Fitting a nanobody to a helix-turn-helix protein from Enterobacterales

A surface that mixes charged, polar and greasy groups poses a chemical problem: covering its hydrocarbon is favorable, but each polar group stripped of water needs a new partner. The site on this target, a helix-turn-helix domain-containing protein from Enterobacterales, was such a surface, with glutamates, arginine and histidine lying among proline, valine and leucine. All structures and outcomes here were computed, so statements about binding reflect the predicted quality of the interface, with no experiment behind them.

The target sequence was: MNREMMTLPEVARYIGVAPATLVRVLCNRGSLDGVPLPEAVDKAPPGRRHWLFHEVRQFRHALERARHQV

The starting binder, a nanobody of 118 residues, was: QVQLVESGGGLVQPGGSLRLSCVASGFTVRSYSMNWFRQAPGKEREFVAGVGRGDGETYYADSVKGRFTVSRDDAKNTVYLQMNSLKPEDTGVYYCKRGGFFGVGSLWGQGTQVTVSS

Predicted starting complex, target first:
């Protein structure tokens, strides 16, 4: 894994969801548990898109906070 | 109107230093992930360094760790990239980027040229 960049399956594994869940979030311009997904760096099709690791890490921290508020 | 304006690029010799600035207008840099990318001629744009929103951590590409420092000045609404021990491989156009998310698209500056040559 490139430590700067992540693919969709890598993001899904890192945040603990199935890849299909993340695809659904992308299709609905959505959020997961009320936390908006960061935009990918590129405009490639979902299977070839890349996210910045540090943005995904901050996203996961936000997801964990959202779970504790439930 | 939202805008990012980079400055501070130039021609330097190997081993030299430059400080890039990215001044933001129309939004608060603290509220977003702010990043530096660079692009050399004939190459794809690559991540250099970034800082997360709020009290976010800094993050660096392996090729620049220990030589470059990204920082954010919330009072001046400005992001900096301090580049030390510059190498010819650091040559390229450096872009400031605001990260995006649902309802808020990402934003790129127009870039500033950095040339490291003897």
């Amino acid at each position: 894994m490139n430590r700067e960049m992540m693919t969709l399956p890598e993001v899904a594994r890192y945040i603990g969801v199935a890849p299909a869940t993340l695809v659904r979030v992308l299709c609905n311009r959505g959020s997961l548990d009320g936390v908006p997904l960061p935009e990918a760096v590129d405009k490639a099709p979902p299977g070839r898109r890349h996210w910045l690791f540090h943005e995904v890490r901050q996203f996961r921290h936000a997801l964990e906070r959202a779970r504790h508020q439930v | 109107q939202v805008q990012l304006v980079e400055s501070g690029g130039g021609l330097v010799q190997p081993g030299g230093s430059l400080r890039l600035s990215c001044v933001a207008s129309g939004f608060t840099v603290r509220s977003y992930s702010m990043n530096w990318f660079r692009q050399a001629p004939g190459k794809e744009r690559e991540f250099v360094a970034g800082v997360g929103r709020g009290d976010g951590e800094t993050y660096y590409a392996d090729s620049v760790k220990g030589r470059f420092t990204v920082s954010r000045d919330d009072a001046k609404n400005t992001v900096y990239l301090q580049m030390n021990s510059l190498k010819p491989e650091d040559t390229g156009v450096y872009y400031c980027k605001r990260g995006g998310f649902f309802g808020v698209g990402s934003l790129w500056g127009q870039g500033t040229q950095v040339t490291v040559s003897s």

Numbering ran sequentially along each chain and followed no antibody scheme. At the start, the nanobody's CDR1 and CDR2 loops met the target helix bearing His54, Glu55 and Gln58, CDR3 lay along the loop around target Glu39, and framework phenylalanines covered target Val41 and Leu52. Each trial was built on the best design so far, called the template, and compared with it.

The first trial put lysine in place of Phe102 in CDR3, after which the predicted affinity for the target was higher. The phenylalanine had rested against target Arg29. Lysine kept that contact and added a hydrogen bond to the backbone of target Asn28, so its flexible chain and polar tip probably suited this edge of the site. The variant became the template.

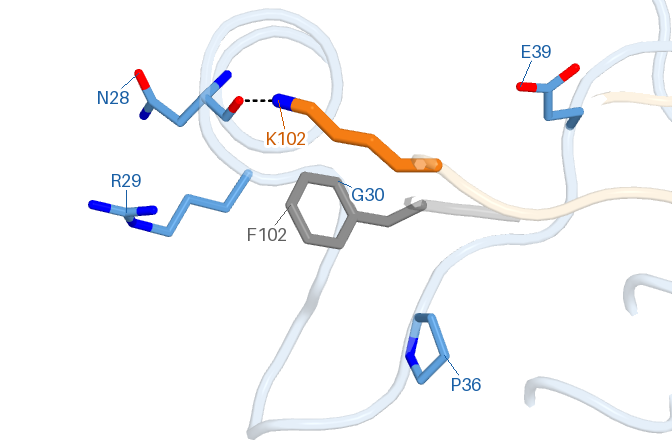
Lysine in place of Phe102 near target Asn28 and Arg29, with the old side chain gray, the new one orange and target residues blue. Each close-up shows one of several predicted models, with close polar atoms joined by dashes; the text goes by what most predictions agree on, which may be fewer bonds.

A CDR3 variant with lysine in place of Phe101, tryptophan in place of Lys102 and asparagine in place of Val104 showed greatly reduced predicted binding. Position 101 lost its packing on target Pro36 and Pro38. Trp102 traded the bond to target Asn28 for one to the Arg29 backbone, while position 104 stayed peripheral. Uncovering the prolines was a plausible cost, though no replacement was tested separately.

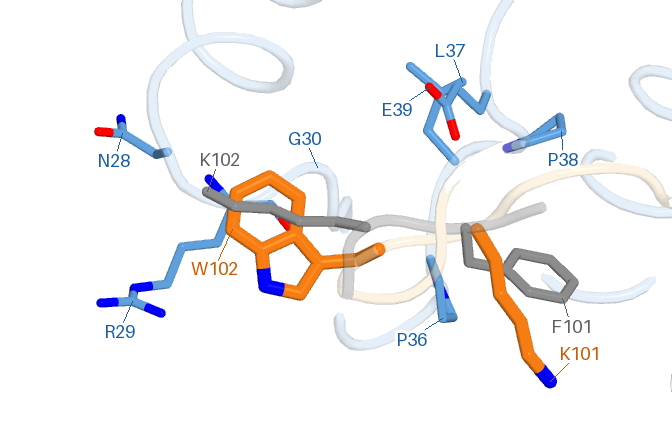
Lysine in place of Phe101 and tryptophan in place of Lys102, with target Arg29, Pro36 and Pro38.

Asparagine in place of Ser33, in CDR1, was predicted to make the nanobody bind far worse. The serine had sat against target Glu55 and hydrogen-bonded to it, whereas the variant could not be placed on the target reliably. Asparagine can also donate hydrogen bonds, which suggested that the exact reach of the donor mattered.

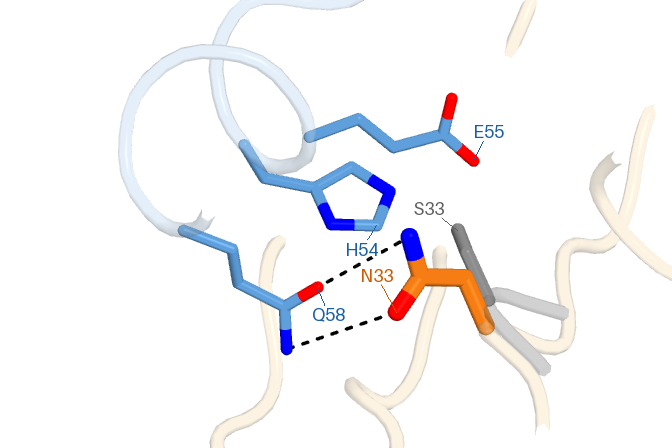
Asparagine in place of Ser33, with target His54, Glu55 and Gln58.

With histidine in place of Ser33, the predicted affinity was lower. The ring still touched target Glu55, but its hydrogen bond went to target Gln58 instead. Both substitutes therefore pointed to a preference for serine's short hydroxyl, although size alone could not explain why the larger histidine fared less badly than asparagine.

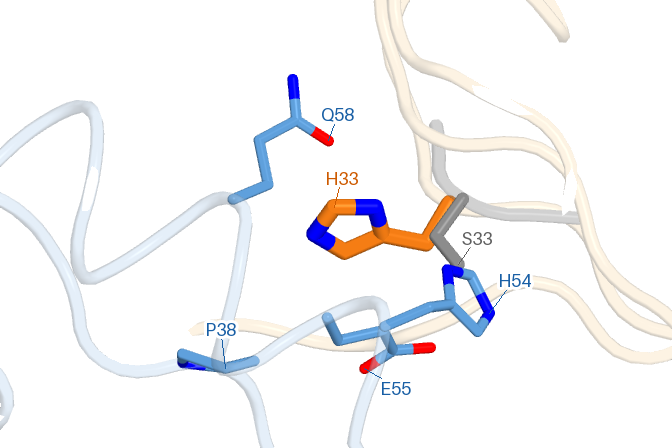
Histidine in place of Ser33, with target Glu55 and Gln58.

The variant carrying aspartate in place of Asn35, asparagine in place of Tyr59 and asparagine in place of Lys102 showed much weaker modelled binding, with no dependable arrangement of the complex. In the template, Asn35 had bonded to target His54 and Glu55, and Tyr59 had lain across target Arg3, Glu4, Phe53 and His54. An acid beside Glu55, the missing ring or the shorter side chain at 102 could each have contributed.

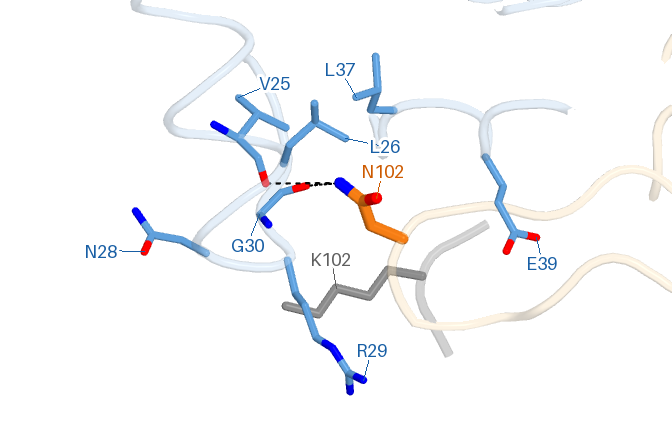
Asparagine in place of Lys102, with target Asn28, Arg29 and Gly30.

Phenylalanine in place of Tyr59, serine in place of Gly99 and arginine in place of Gly105 together made the nanobody bind far worse in the prediction, leaving its position uncertain. Phenylalanine lacked the hydroxyl with which tyrosine could bond to the backbone of target Arg3. The glycines had only grazed target Glu55 and Glu39, but added side chains might have crowded the interface or reshaped CDR3.

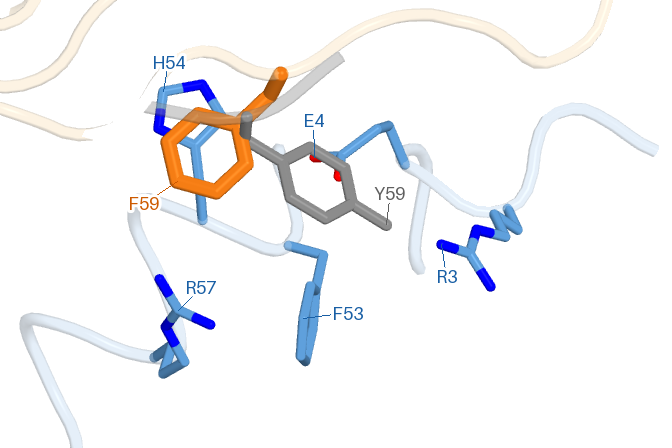
Phenylalanine in place of Tyr59, with target Arg3, Phe53 and His54.

After a trial combining histidine in place of Ser33, glycine in place of Arg53 and tryptophan in place of Lys102, the predicted affinity was much lower. No trustworthy complex emerged. The histidine had already been unfavorable alone, and glycine may have loosened the CDR2 backbone where it bonded to target Gln58, but the blame could not be divided.

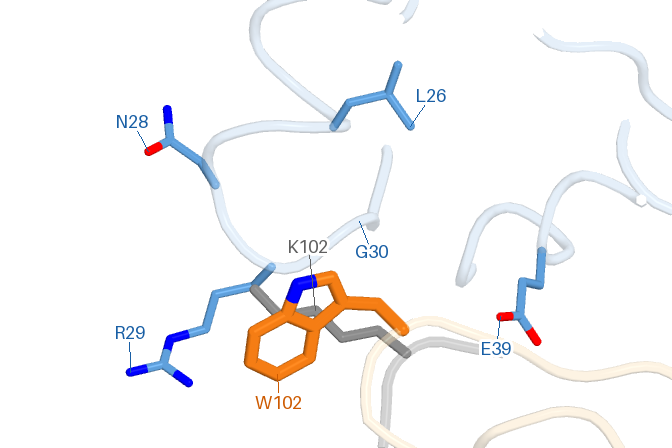
Tryptophan in place of Lys102, with target Asn28, Arg29 and Gly30.

The variant with asparagine in place of Ser106, in CDR3, showed improved predicted binding. In the template, serine had hardly reached target Glu39. The longer asparagine lay against that residue and hydrogen-bonded to the backbone of target Ala40. Loops often leave backbone groups unpaired, and an amide seemed well suited to meet them. This replacement was carried forward.

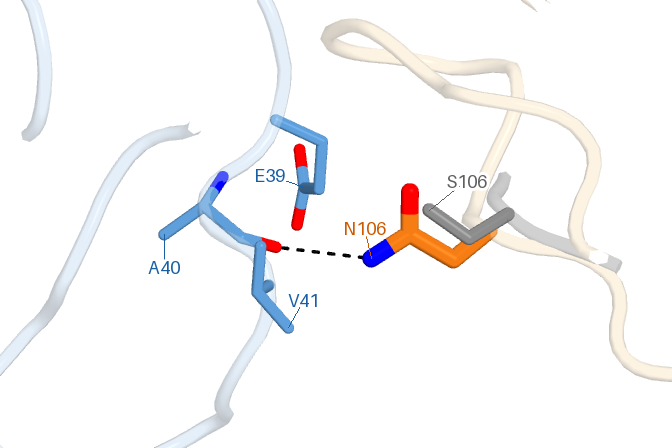
Asparagine in place of Ser106, with target Glu39, Ala40 and Val41.

Serine in place of Asn35, proline in place of Tyr59 and tyrosine in place of Phe101 were together predicted to make the nanobody bind worse. Ser35 held target His54 but not Glu55, and Tyr101 still covered target Pro36. Pro59 retained only His54 from the tyrosine's broad footprint. Nearby, nanobody Ser33 switched from target Glu55 to Gln58, while Lys97 gained a salt bridge to Glu55, apparently too little compensation.

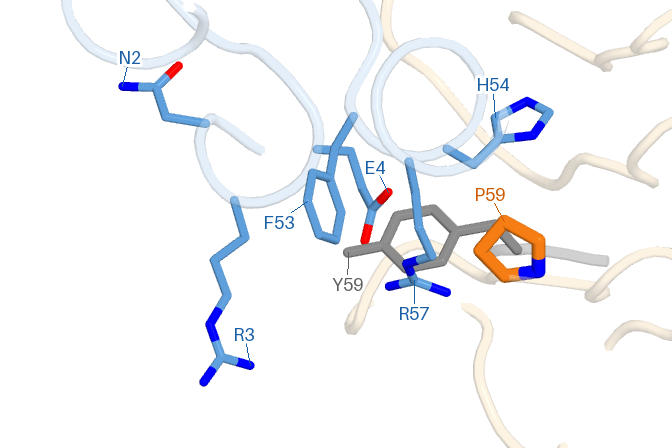
Proline in place of Tyr59, with target Asn2, Arg3, Phe53 and His54.

With tryptophan in place of Tyr59, phenylalanine in place of Lys97 and serine in place of Gly105, the predicted affinity was higher. Lys97 had scarcely touched the target, whereas Phe97 settled onto target Val41 and Leu52, an appealing hydrophobic match. Trp59 kept target Phe53, His54 and the Arg3 backbone bond, and Ser105 only brushed target Glu39. The gain belonged to the set, and came even though nanobody Asn35 lost its bond to Glu55 and Lys102 its bond to Asn28. All three replacements entered the template.

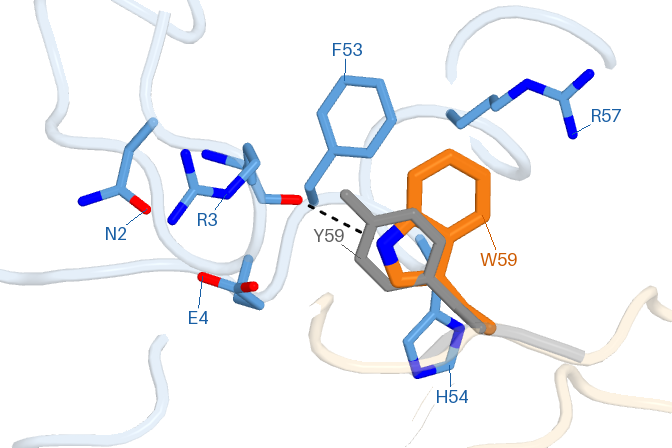
Tryptophan in place of Tyr59, with target Arg3, Phe53 and His54.

The variant with isoleucine in place of Asn35 showed sharply reduced predicted binding and no reliable binding position. Asparagine had been hydrogen-bonded to target His54. A branched hydrocarbon could not supply that bond, and probably fitted poorly against the polar ring.

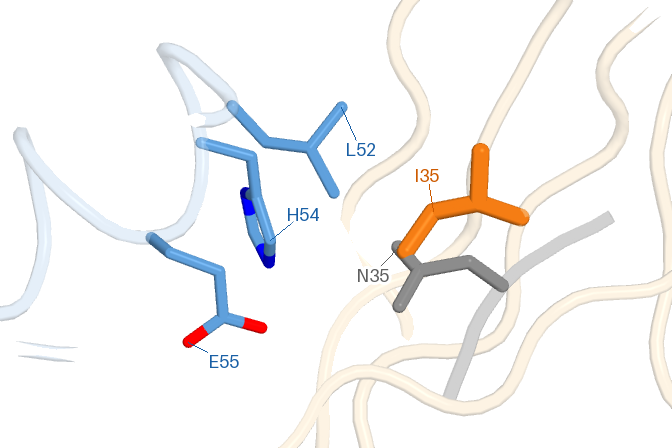
Isoleucine in place of Asn35, with target Leu52, His54 and Glu55.

Aspartate in place of Ser33, aspartate in place of Gly56 and glutamate in place of Gly99 made the nanobody bind far worse in the model, which found no convincing fit. Positions 33 and 99 had both been next to target Glu55, and Gly56 near target Gln58. Repulsion between acids was a likely contributor, although even neutral replacements of Ser33 had been unfavorable.

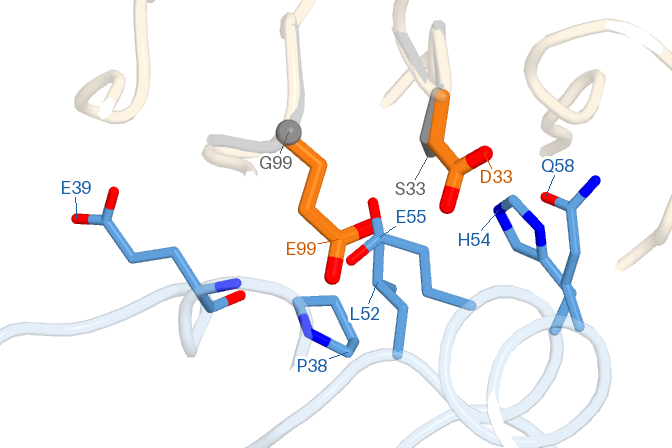
Aspartate in place of Ser33 and glutamate in place of Gly99 near target Glu55, with the variant laid onto the template's pose.

After tyrosine in place of Gly50, proline in place of Arg53 and alanine in place of Ser105, the predicted affinity was far lower, and the complex was again poorly defined. Tyrosine added bulk where glycine had just cleared target His54. Proline constrained the backbone where Arg53 had bonded to target Gln58. Either could have disturbed CDR2, while Ser105 had had little contact to lose.

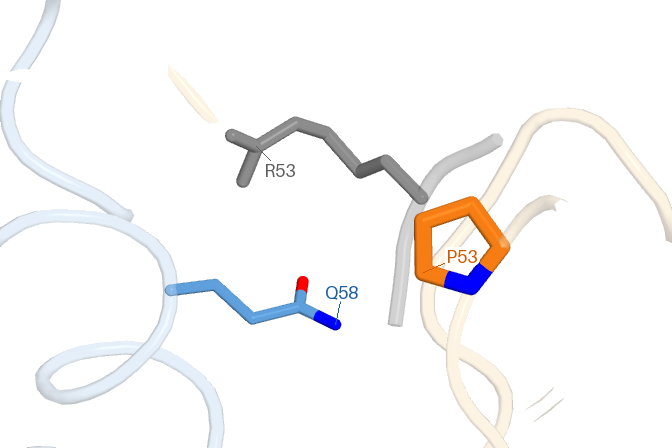
Proline in place of Arg53, with target Gln58.

The variant with aspartate in place of Glu57, in CDR2, showed essentially unchanged predicted binding. The shorter acid still formed the salt bridge with target Arg57, so length seemed to matter little here. The template stayed as it was.

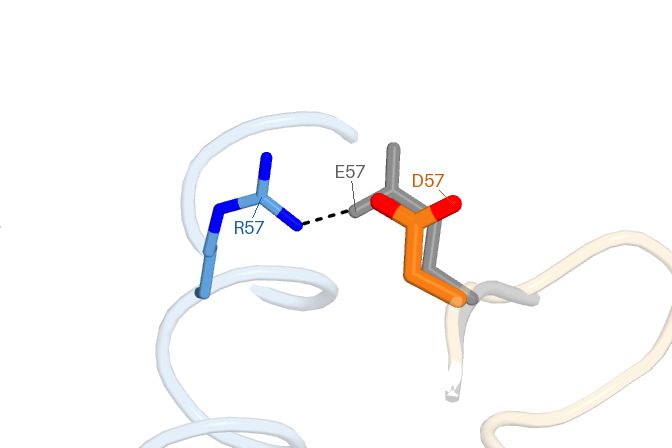
Aspartate in place of Glu57, with target Arg57.

Tryptophan in place of Tyr32, serine in place of Gly52 and aspartate in place of Glu57 were together predicted to make the nanobody bind better. Ser52 gained a hydrogen bond to target His54, which glycine had only skimmed. Asp57 now barely met target Arg57, against which nanobody Trp59 packed, and the framework's Phe37 and Phe47 reached target Met5. Position 32 had no steady contact before or after. Since aspartate alone had been neutral, the serine was an attractive explanation, but an indirect effect of Trp32 remained possible. All three were kept.

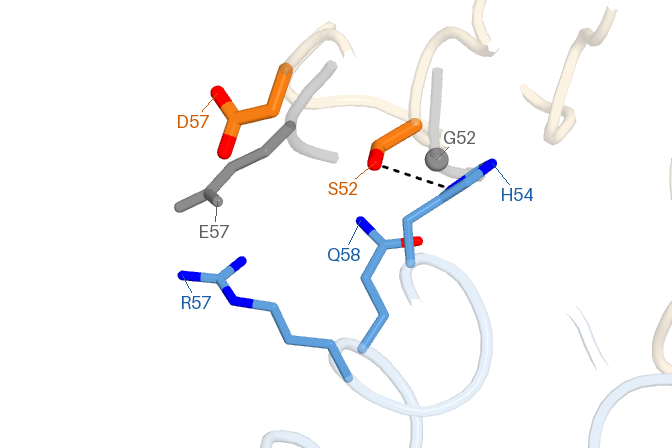
Serine in place of Gly52 and aspartate in place of Glu57, with target His54, Arg57 and Gln58.

With asparagine in place of Arg53, the predicted affinity was lower. The backbone hydrogen bond to target Gln58 survived, but the packing against that residue disappeared. Arginine's long side chain therefore seemed to contribute something that the backbone bond could not replace.

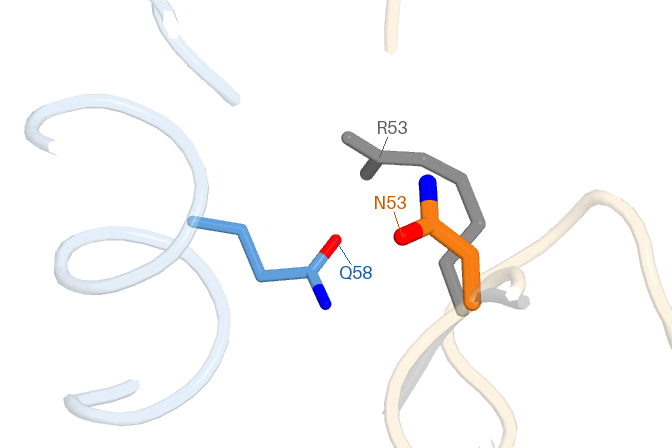
Asparagine in place of Arg53, with target Gln58.

The variant with tyrosine in place of Asn106 showed about the same predicted binding. Asparagine had been bonding to target Glu39 and the backbone of Ala40 and Val41. Tyrosine kept the backbone bond to Glu39 and spread over target Val41, Asp42 and Lys43, while nanobody Phe37 and Trp108 lost their hold on Val41. Gains and losses apparently cancelled, and asparagine was retained.

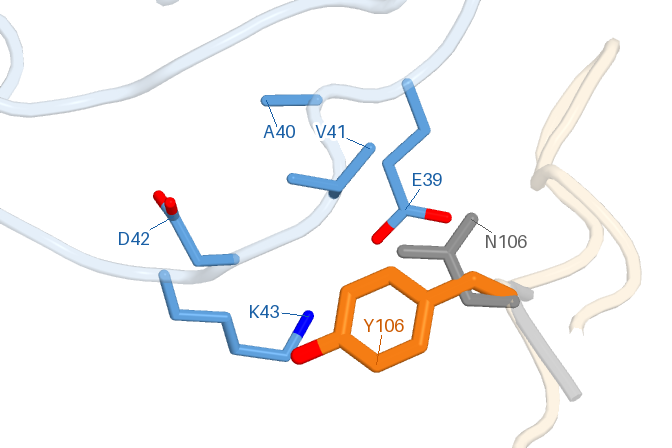
Tyrosine in place of Asn106, with target Glu39, Val41, Asp42 and Lys43.

The best design overall thus carried Trp32, Ser52, Asp57, Trp59, Phe97, Lys102, Ser105 and Asn106. It was predicted to bind far better than the starting nanobody, with a confidently modelled interface.

Its sequence was: QVQLVESGGGLVQPGGSLRLSCVASGFTVRSWSMNWFRQAPGKEREFVAGVSRGDGDTWYADSVKGRFTVSRDDAKNTVYLQMNSLKPEDTGVYYCFRGGFKGVSNLWGQGTQVTVSS

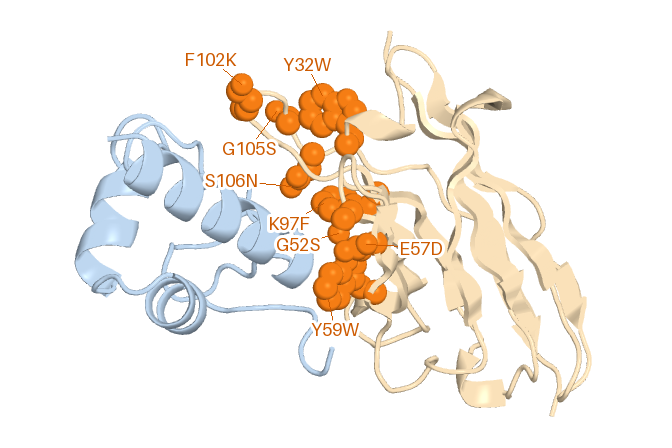
The final complex, with the target pale blue, the nanobody pale orange and side chains that differ from the start as orange spheres.

Taken together, the predictions favored compact polar groups facing the target's helix: Ser33 for target Glu55, and Asn35 and Ser52 for target His54, with the long Arg53 lying against target Gln58. Around them they favored aromatic rings, with Phe37, Phe47, Phe97 and Trp108 over the target's Met5, Val41 and Leu52 patch, Trp59 on target Phe53 and His54, and Phe101 on target Pro36. Support for Ser52, Trp59 and Phe97 came only from combined replacements. Along the target's loop, Gly100 paired backbone to backbone with Glu39, position 102 did better with lysine than phenylalanine, and position 106 accepted asparagine or tyrosine. The predictions argued against enlarging Ser33, making position 35 hydrophobic or shortening Arg53 and, less directly, against acids near target Glu55 or the loss of the rings at 59 and 101.